Side-chain changes in a nanobody against a DUF2294 domain-containing protein

The target, a DUF2294 domain-containing protein from Actinomycetota: MAIADGPLDGEALLSAITDAMIGLHERYYHRPPVTAKCQLMGDDLLACVLGSVYTDVEKTLIEIERAPIVQDNRNAFQRAMEGRFISAVETLSGRAVVLFISSHNIGPDLEVELFFFADPP

The starting nanobody, numbered sequentially along its chain: QVQLVESGGGLVQPGGSLRLSCAASGFTFTNAYMNWYRQVPGQGLEWVTSINLSGETFYADSVKGRFTVSRDNPKSTVSLQMNSLKPEDTGVYYCMAIDLGIDVEKHWGQGTQVTVSS

Predicted starting complex, target first:
């Protein structure tokens, strides 16, 4: 028998999403974030904060005052990766994502990923 | 071919214990977030417990303190120790793996029956 929708719930869901975000970063940036925390705010907003995300090359560019290059590159990569982030969250939560917002900060070294869910049926 | 094979189900009296096992193959087990679900008669599918990649565990309120999940990465198995069983724990227990590879994928076992009855 096919069991189509076994949703994770509560802390288990947040743990799975956190692991997925770390894994996606490790796979595509070849370096996992050092810290990661995800939280569901209300019923419809998932917020993930990832810390210490920059590669050694990116850190060097920031040190020689080329931070805008790092920001542009991260923004382009996040746009390319958007589908994978959304797909992971939709698969784990069983809920459709209607809006994804991603932002990076140079100092402190933080990335914010926001996933806005569709209303429940 | 991905396979999850549950075992250890059976008939047990209220207050008794059972240990379920799930043997996994066909994917990288250490990349998998492992879960147990149950299908209780007359109800939908219910999440029971999870164990993440680093071994941190999570439990539904209805089983907390009575059930213990564990994983053995070298043997690619996840286990569920069920103590102080109640008639409401009766159901088909399914192992589910969330493969956290390139694309997040869920894999389900075929289930094992647990019956708690006098």
């Amino acid at each position: 028998m096919a069991i189509a929708d076994g949703p994770l719930d509560g802390e288990a869901l947040l743990s799975a999403i956190t692991d997925a975000m770390i894994g996606l970063h490790e796979r595509y940036y070849h370096r996992p974030p050092v810290t990661a925390k995800c939280q569901l705010m209300g019923d419809d907003l998932l917020a993930c904060v990832l810390g210490s995300v920059y590669t050694d090359v990116e850190k060097t560019l920031i040190e020689i005052e080329r931070a805008p290059i790092v920001q542009d590159n991260r923004n382009a990569f996040q746009r390319a990766m958007e589908g994978r982030f959304i797909s992971a969250v939709e698969t784990l939560s069983g809920r459709a994502v209607v809006l994804f917002i991603s932002s990076h900060n140079i100092g402190p070294d933080l990335e914010v990923e926001l996933f806005f869910f569709a209303d429940p049926p | 071919q991905v396979q999850l094979v549950e075992s250890g189900g059976g008939l047990v009296q209220p207050g008794g214990s059972l240990r379920l096992s799930c043997a996994a193959s066909g994917f990288t087990f250490t990349n998998a977030y492992m879960n147990w679900y149950r299908q209780v008669p007359g109800q939908g599918l219910e999440w029971v417990t999870s164990i993440n990649l680093s071994g941190e565990t999570f439990y539904a309120d209805s089983v907390k303190g009575r059930f213990t999940v564990s994983r053995d990465n070298p043997k690619s198995t996840v286990s569920l120790q069920m103590n102080s069983l109640k008639p409401e724990d009766t159901g088909v227990y399914y192992c589910m793996a969330i493969d956290l590879g390139i694309d997040v994928e869920k894999h389900w076992g075929q289930g094992t029956q647990v019956t708690v009855s006098s």

All structures and effects described here were computed, and none was measured in an experiment.

Candidate 1. After Phe58 to Tyr, Ile98 to Leu and Ile102 to Val, the binder was predicted to lose affinity relative to the working design, at this point the starting nanobody. CDR2's Phe58 had rested on target Glu11, Ala12 and Ser15. In CDR3, Ile98 had packed against the target's Leu8 and Leu92, and Ile102 against its Arg27. The variant had no reliable placement, so the loss could not be traced to one change.

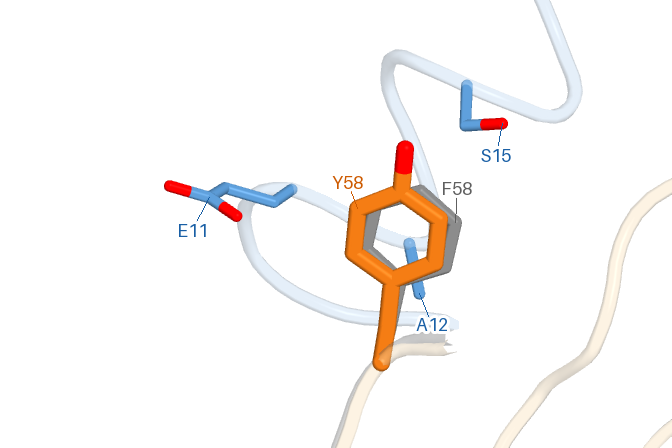
Phe58 to Tyr, overlaid on the earlier pose by target Glu11, Ala12 and Ser15, with the old side chain gray, the new one orange and target residues blue. Each close-up shows one of several predicted models, with close polar atoms joined by dashes; a bond that most other predictions lack is treated as absent in the text.

Candidate 2. Changing Asn35 to Arg probably left the binder holding the target less tightly. This CDR1 asparagine had only grazed target Leu8, and the arginine version found no dependable binding position. A long, charged side chain may have been hard to accommodate beside that leucine.

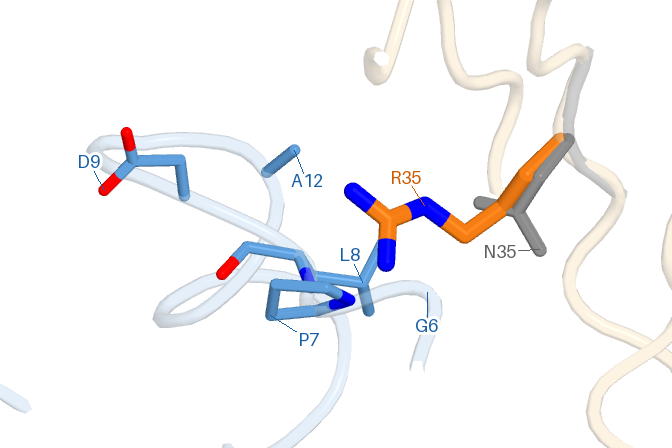
Asn35 to Arg, overlaid on the earlier pose near target Pro7, Leu8 and Asp9.

Candidate 3. Ser50 to Leu, Phe58 to Tyr and Ile102 to Ser were modeled together and appeared to impair binding. CDR2's Ser50 had lightly brushed target Leu8 and Ala12, so leucine added bulk there, while serine removed most of the side chain that had met target Arg27. Either could have hurt, as could the new hydroxyl at 58, but the pose was too uncertain to tell.

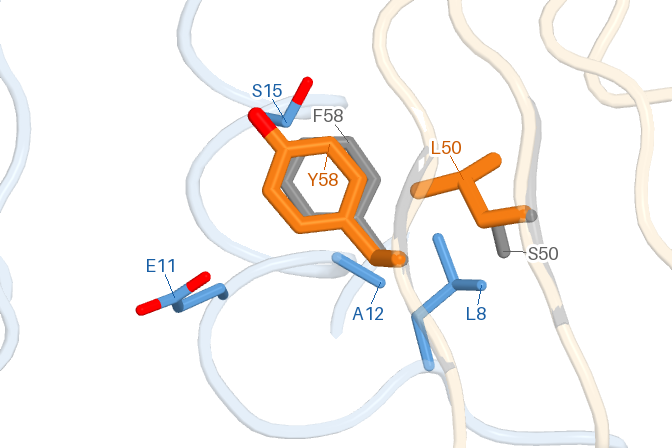
Phe58 to Tyr and Ser50 to Leu, overlaid on the earlier pose by target Leu8, Glu11, Ala12 and Ser15.

Candidate 4. With Thr30 to Ser, Asn31 to Lys and Glu56 to Lys in place, the binder was predicted to underperform the working design. None of these CDR1 and CDR2 residues had touched the target consistently, and the variant could not be placed with confidence. The contacts did not explain the result.

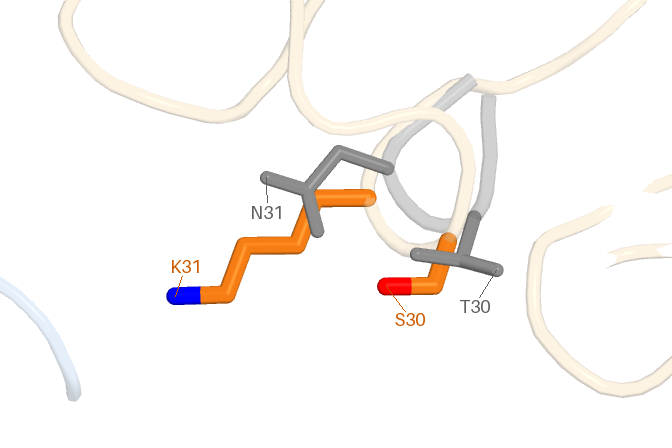
Asn31 to Lys and Thr30 to Ser, with no target residue near enough to draw.

Candidate 5. After Ser50 to Tyr, Phe58 to Tyr and Val104 to Ile, predicted affinity fell below that of the working design. CDR3's Val104 had fitted against the target's helical residues Ala88, Thr91 and Leu92. All three replacements were larger, making crowding plausible, though there was no trustworthy pose to confirm it.

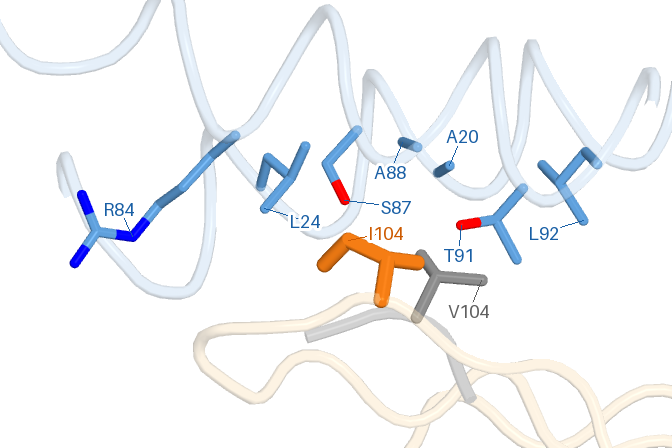
Val104 to Ile among target Ala88, Thr91, Leu92 and their neighbors.

Candidate 6. Changing Ile102 to Leu probably made the binder hold the target far more tightly. Isoleucine had packed on target Arg27, whereas leucine reached Arg84 as well. Arginine has a hydrocarbon stretch beneath its charged tip, and moving the branch one carbon away from the binder's backbone seemingly let this residue lie against both arginines. This became the working design.

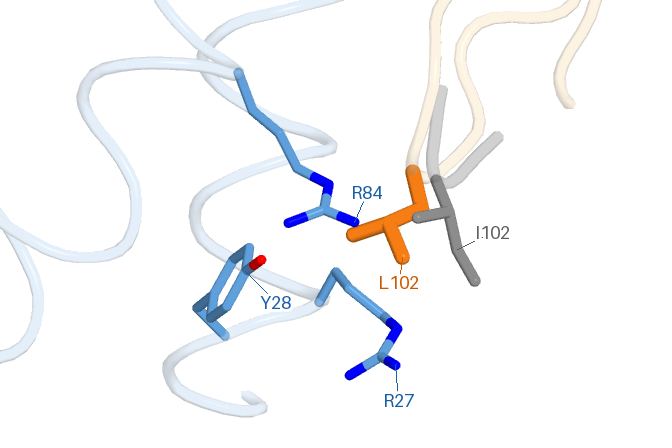
Ile102 to Leu beside target Arg27, Tyr28 and Arg84.

Candidate 7. The next model combined Asn35 to Leu, Ser50 to Gly and Leu100 to Val, and binding appeared severely impaired. Binder positions 35 and 50 had made only glancing contact near target Leu8, but CDR3's Leu100 had packed on target Asp19 and Ala20. No convincing complex emerged to separate their effects.

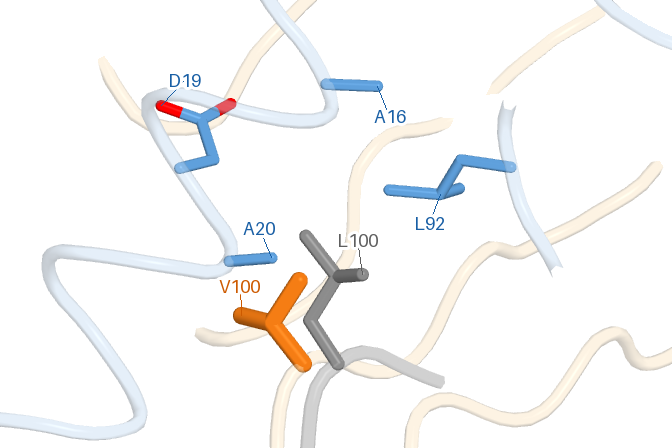
Leu100 to Val near target Ala16, Asp19, Ala20 and Leu92.

Candidate 8. With Ser50 to Glu in place, the binder was predicted to fall far short of the working design, and its position on the target became uncertain. The serine had sat at the edge of contact with target Leu8 and Ala12. Neither offers a carboxylate a charged partner, so the likely costs were extra bulk and a charge partly shielded from water.

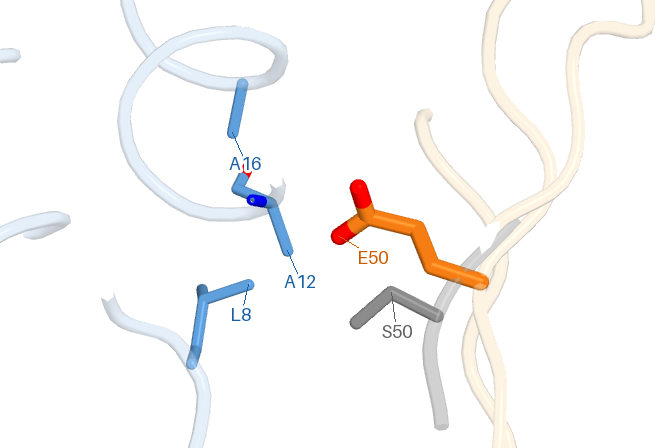
Ser50 to Glu near target Leu8, Ala12 and Ala16.

Candidate 9. After Leu100 to Val alone, the binder showed a large predicted loss of affinity and no settled pose. Valine is shorter and branches next to the backbone, so it may have been unable to reproduce leucine's fit on target Asp19 and Ala20. This change would have been enough to account for candidate 7.

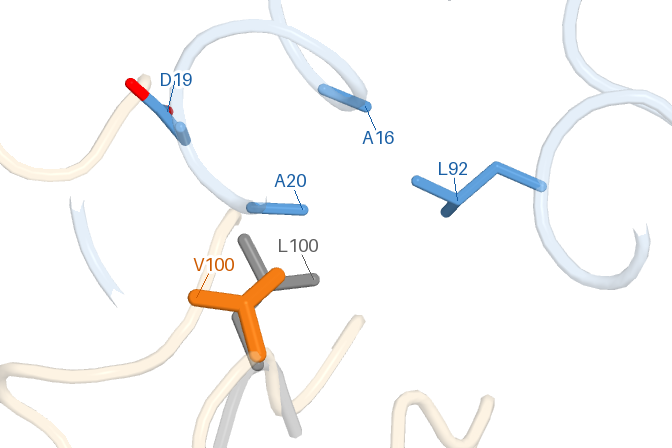
Leu100 to Val with target Ala16, Asp19, Ala20 and Leu92.

Candidate 10. Ser50 to His, Leu100 to Tyr and Gly101 to Ser probably left binding much weaker. Rings replaced both the small serine near target Leu8 and the leucine on target Asp19 and Ala20. Binder Gly101 had just skimmed target Leu24, and replacing a glycine can also restrict a loop's shape. Without a reliable pose, these possibilities stayed unresolved.

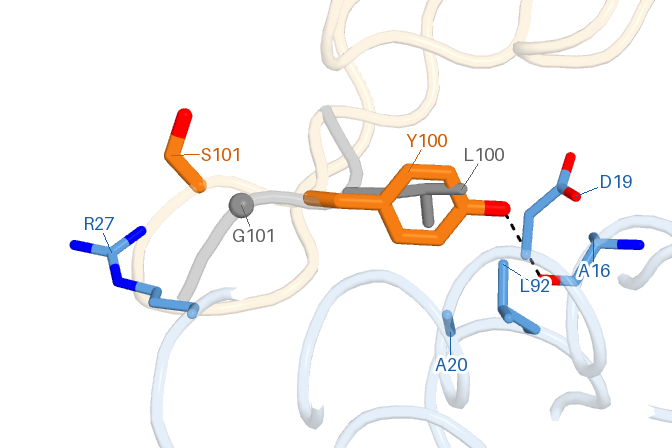
Leu100 to Tyr and Gly101 to Ser near target Asp19, Ala20, Arg27 and Leu92.

Candidate 11. Leu53 to Ile, Phe58 to Ile and Asp103 to Thr were modeled as a set and appeared to damage binding heavily. CDR2's Leu53 had packed on target Asp19 and hydrogen-bonded to it through its own backbone, while CDR3's Asp103 had formed a salt bridge with target Arg84. Threonine cannot supply that charge, and isoleucine lacks the flat face Phe58 had laid on the target helix. Either might have mattered, but the new placement was unreliable.

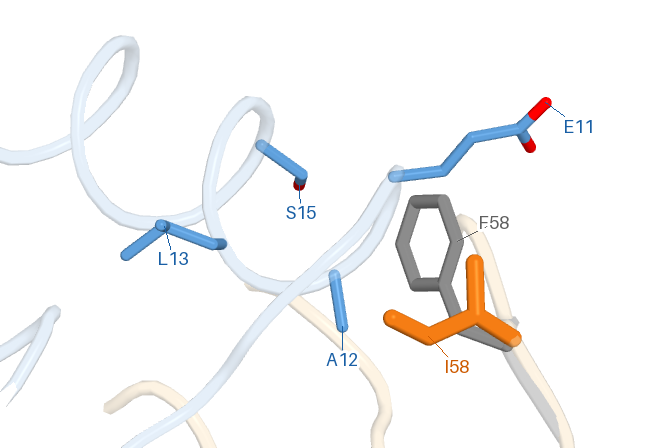
Phe58 to Ile, overlaid on the earlier pose by target Glu11, Ala12 and Ser15.

Candidate 12. With Tyr33 to Asp, Asn35 to Tyr and Met96 to Val in place, the binder was predicted to trail the working design badly. CDR1's Tyr33 had covered target Leu8, Ser15 and Ala16 and hydrogen-bonded to the backbone of Ala12. Binder Asn35 and Met96 had only brushed the target's Leu8 and Gly6, respectively. Trading a ring for a short acid on this largely nonpolar patch was a likely contributor, though it was not tested alone and no clear pose resulted.

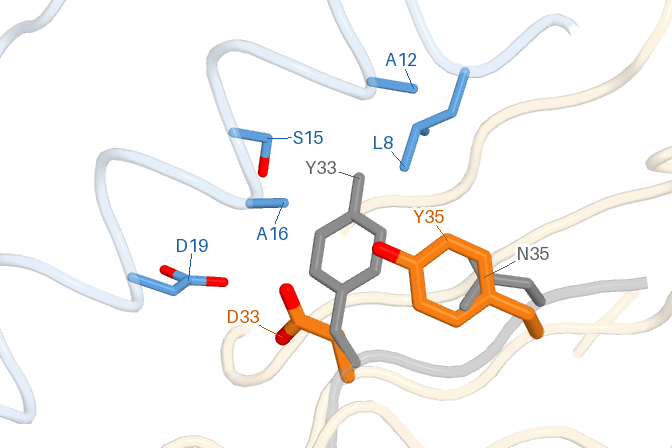
Tyr33 to Asp and Asn35 to Tyr near target Leu8, Ala12, Ser15 and Ala16.

Candidate 13. After Lys106 to Ile, predicted affinity dropped sharply and the binder could no longer be positioned with confidence. This CDR3 lysine had packed on target Thr91 and hydrogen-bonded to its backbone. Isoleucine has neither the reach nor a side-chain donor, which suggested that hydrophobic contact alone was insufficient here.

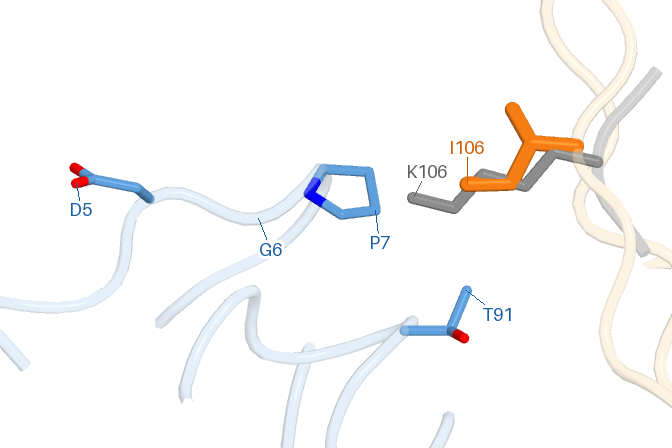
Lys106 to Ile near target Gly6, Pro7 and Thr91.

Candidate 14. Ser50 to Leu, Phe58 to Tyr and Leu100 to His probably left the binder gripping the target far less tightly. A polar ring replaced the leucine on target Asp19 and Ala20, and both CDR2 residues near target Ala12 grew. The modeled placement was again doubtful. Tyr58 had appeared repeatedly in weaker candidates, but never alone, so its own effect remained unknown.

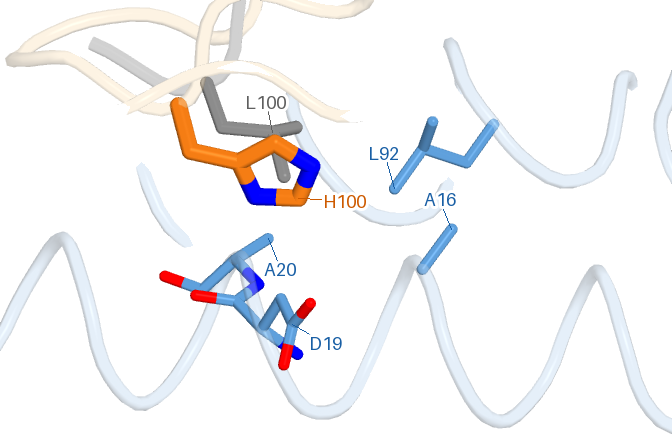
Leu100 to His near target Ala16, Asp19, Ala20 and Leu92.

Candidate 15. Asn31 to Gln, Leu102 to Met and Lys106 to Tyr were modeled together and appeared to enhance binding. Binder Tyr106 kept lysine's packing and backbone hydrogen bond at target Thr91 and added packing on Pro7, a good partner for an aromatic ring. Met102 still met the target's Arg27 and Arg84, and Gln31 just reached that Arg27. The binder's Tyr37 and Met96 also settled against target Pro7, while Tyr37 lost its contacts with target Gly6 and Tyr94 left target Met1. No change could be credited alone, and all three entered the working design.

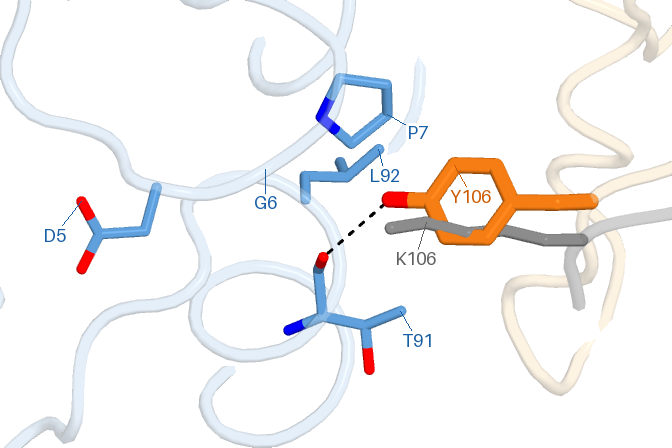
Lys106 to Tyr beside target Gly6, Pro7, Thr91 and Leu92.

Candidate 16. With Thr30 to Ser, Tyr33 to Phe and Asn52 to Asp in place, the binder was predicted to do far worse than the working design. The pose shifted, taking binder residue 33 from the patch around target Ala12 to Asp19, Ile22 and Gly23. CDR2's Asn52 had hydrogen-bonded to target Ser15, but Asp52 ended up against target Glu26, pairing like charges. The binder also lost its hydrogen bonds from Tyr37 to target Pro7 and from Leu53 to target Asp19, although Tyr37 found a new one at target Ala12. Ser30 made no steady contact.

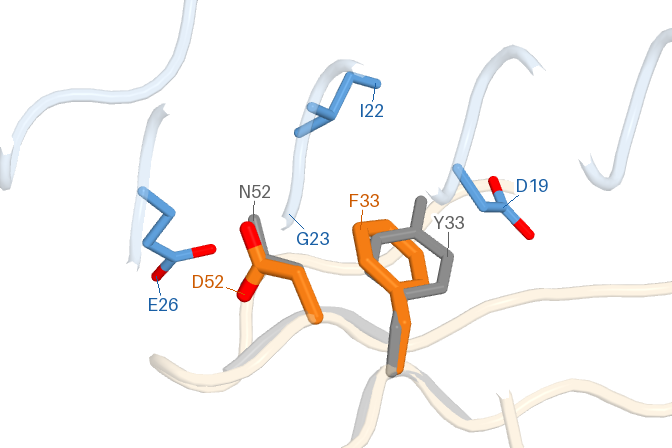
Tyr33 to Phe and Asn52 to Asp, with the old binder overlaid on the new pose, near target Asp19, Ile22, Gly23 and Glu26.

Candidate 17. After Thr30 to Ser alone, predicted affinity was about level with the working design, which stayed unchanged. Neither side chain held a contact with the target, and a new hydrogen bond from the backbone of binder Met102 to target Arg84 brought no clear benefit. This change was therefore unlikely to have caused the losses in candidates 4 and 16.

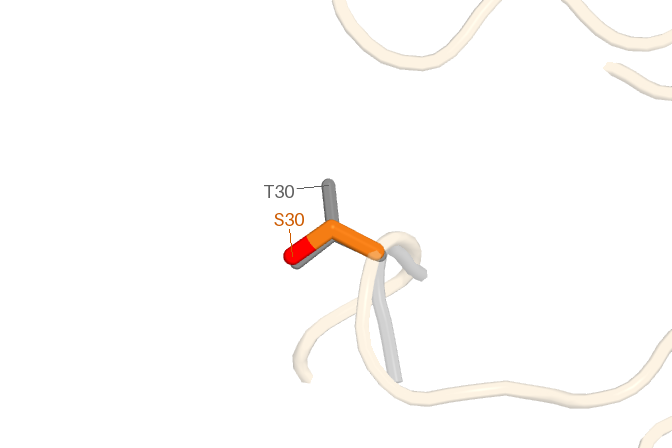
Thr30 to Ser, with no target residue near enough to draw.

Candidate 18. Tyr33 to Phe, Glu56 to Lys and Thr57 to Lys probably left the binder holding the target more tightly. Binder Phe33 gave up the hydrogen bond to target Ala12 but packed on Leu8, Ala12, Ser15 and Ala16, suggesting that the ring mattered more than the hydroxyl. Neither CDR2 lysine made a steady contact. Their charge might have suited the acidic target, but the contacts did not show where the gain arose. All three were carried forward, and Asp52 became the main suspect in candidate 16.

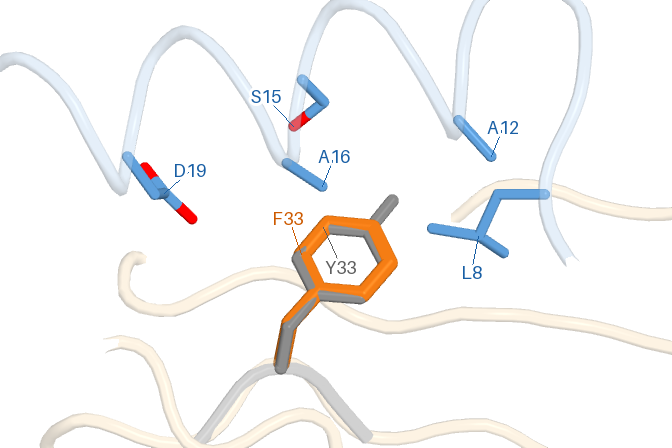
Tyr33 to Phe against target Leu8, Ala12, Ser15 and Ala16.

Candidate 19. Asn35 to Ser, Leu53 to Ile and Leu100 to Phe were modeled together and appeared to weaken binding. Binder Ser35 still grazed target Leu8, and Ile53 kept leucine's contacts with target Asp19. Phe100 retained packing on the target's Asp19, Ala20 and Leu92 and a backbone hydrogen bond to its Arg27, and also reached its Ala16. However, binder Tyr106 stopped packing on target Thr91. The larger ring may have nudged CDR3, though it was not tested alone.

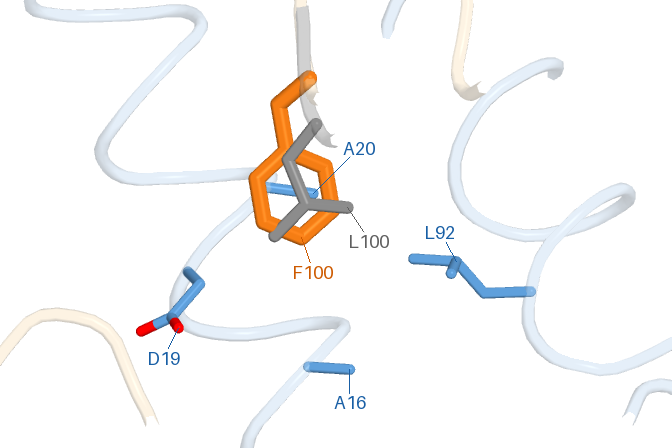
Leu100 to Phe among target Ala16, Asp19, Ala20 and Leu92.

The best design overall was candidate 18, with a confidently modeled interface and far stronger predicted binding than the start. It carried Asn31 to Gln, Tyr33 to Phe, Glu56 to Lys, Thr57 to Lys, Ile102 to Met (by way of Leu) and Lys106 to Tyr.

Its sequence: QVQLVESGGGLVQPGGSLRLSCAASGFTFTQAFMNWYRQVPGQGLEWVTSINLSGKKFYADSVKGRFTVSRDNPKSTVSLQMNSLKPEDTGVYYCMAIDLGMDVEYHWGQGTQVTVSS

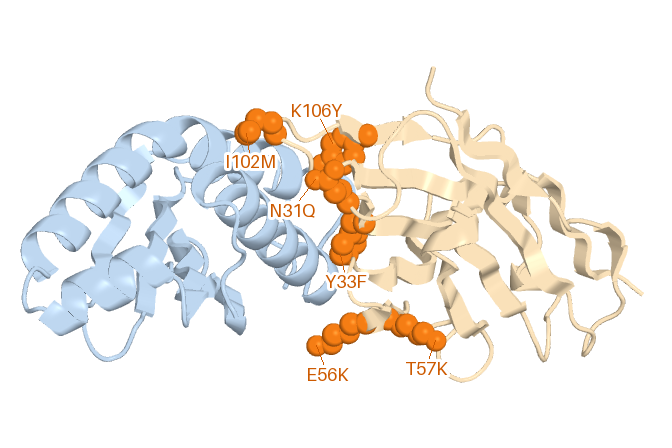
The final complex, with the target pale blue, the binder pale orange and side chains that differ from the start as orange spheres.

For this target, the predictions favored covering the helix from Glu11 to Ala20 with aromatic and aliphatic side chains: binder Phe33, Trp47 and Phe58 around target Ala12, and binder Leu53 and Leu100 at target Asp19, with binder Asn52 hydrogen-bonding to target Ser15. Binder Ile98 and Val104 covered the patch around target Leu92, and binder Tyr37, Met96 and Tyr106 gathered on target Pro7. Position 106 seemed to need a long side chain able to donate a hydrogen bond to the backbone of target Thr91. At 102, leucine was clearly favored over isoleucine near the target's Arg27 and Arg84. Methionine was also compatible, though its packing was not among the final model's steady contacts.

The predictions argued against Val100, Ile106, Arg35 and Glu50 in the binder, each tested alone. On the weaker evidence of combined changes, they also favored keeping leucine rather than a ring at 100, leaving 35 and 50 as they were, and avoiding acids at 33 and 52.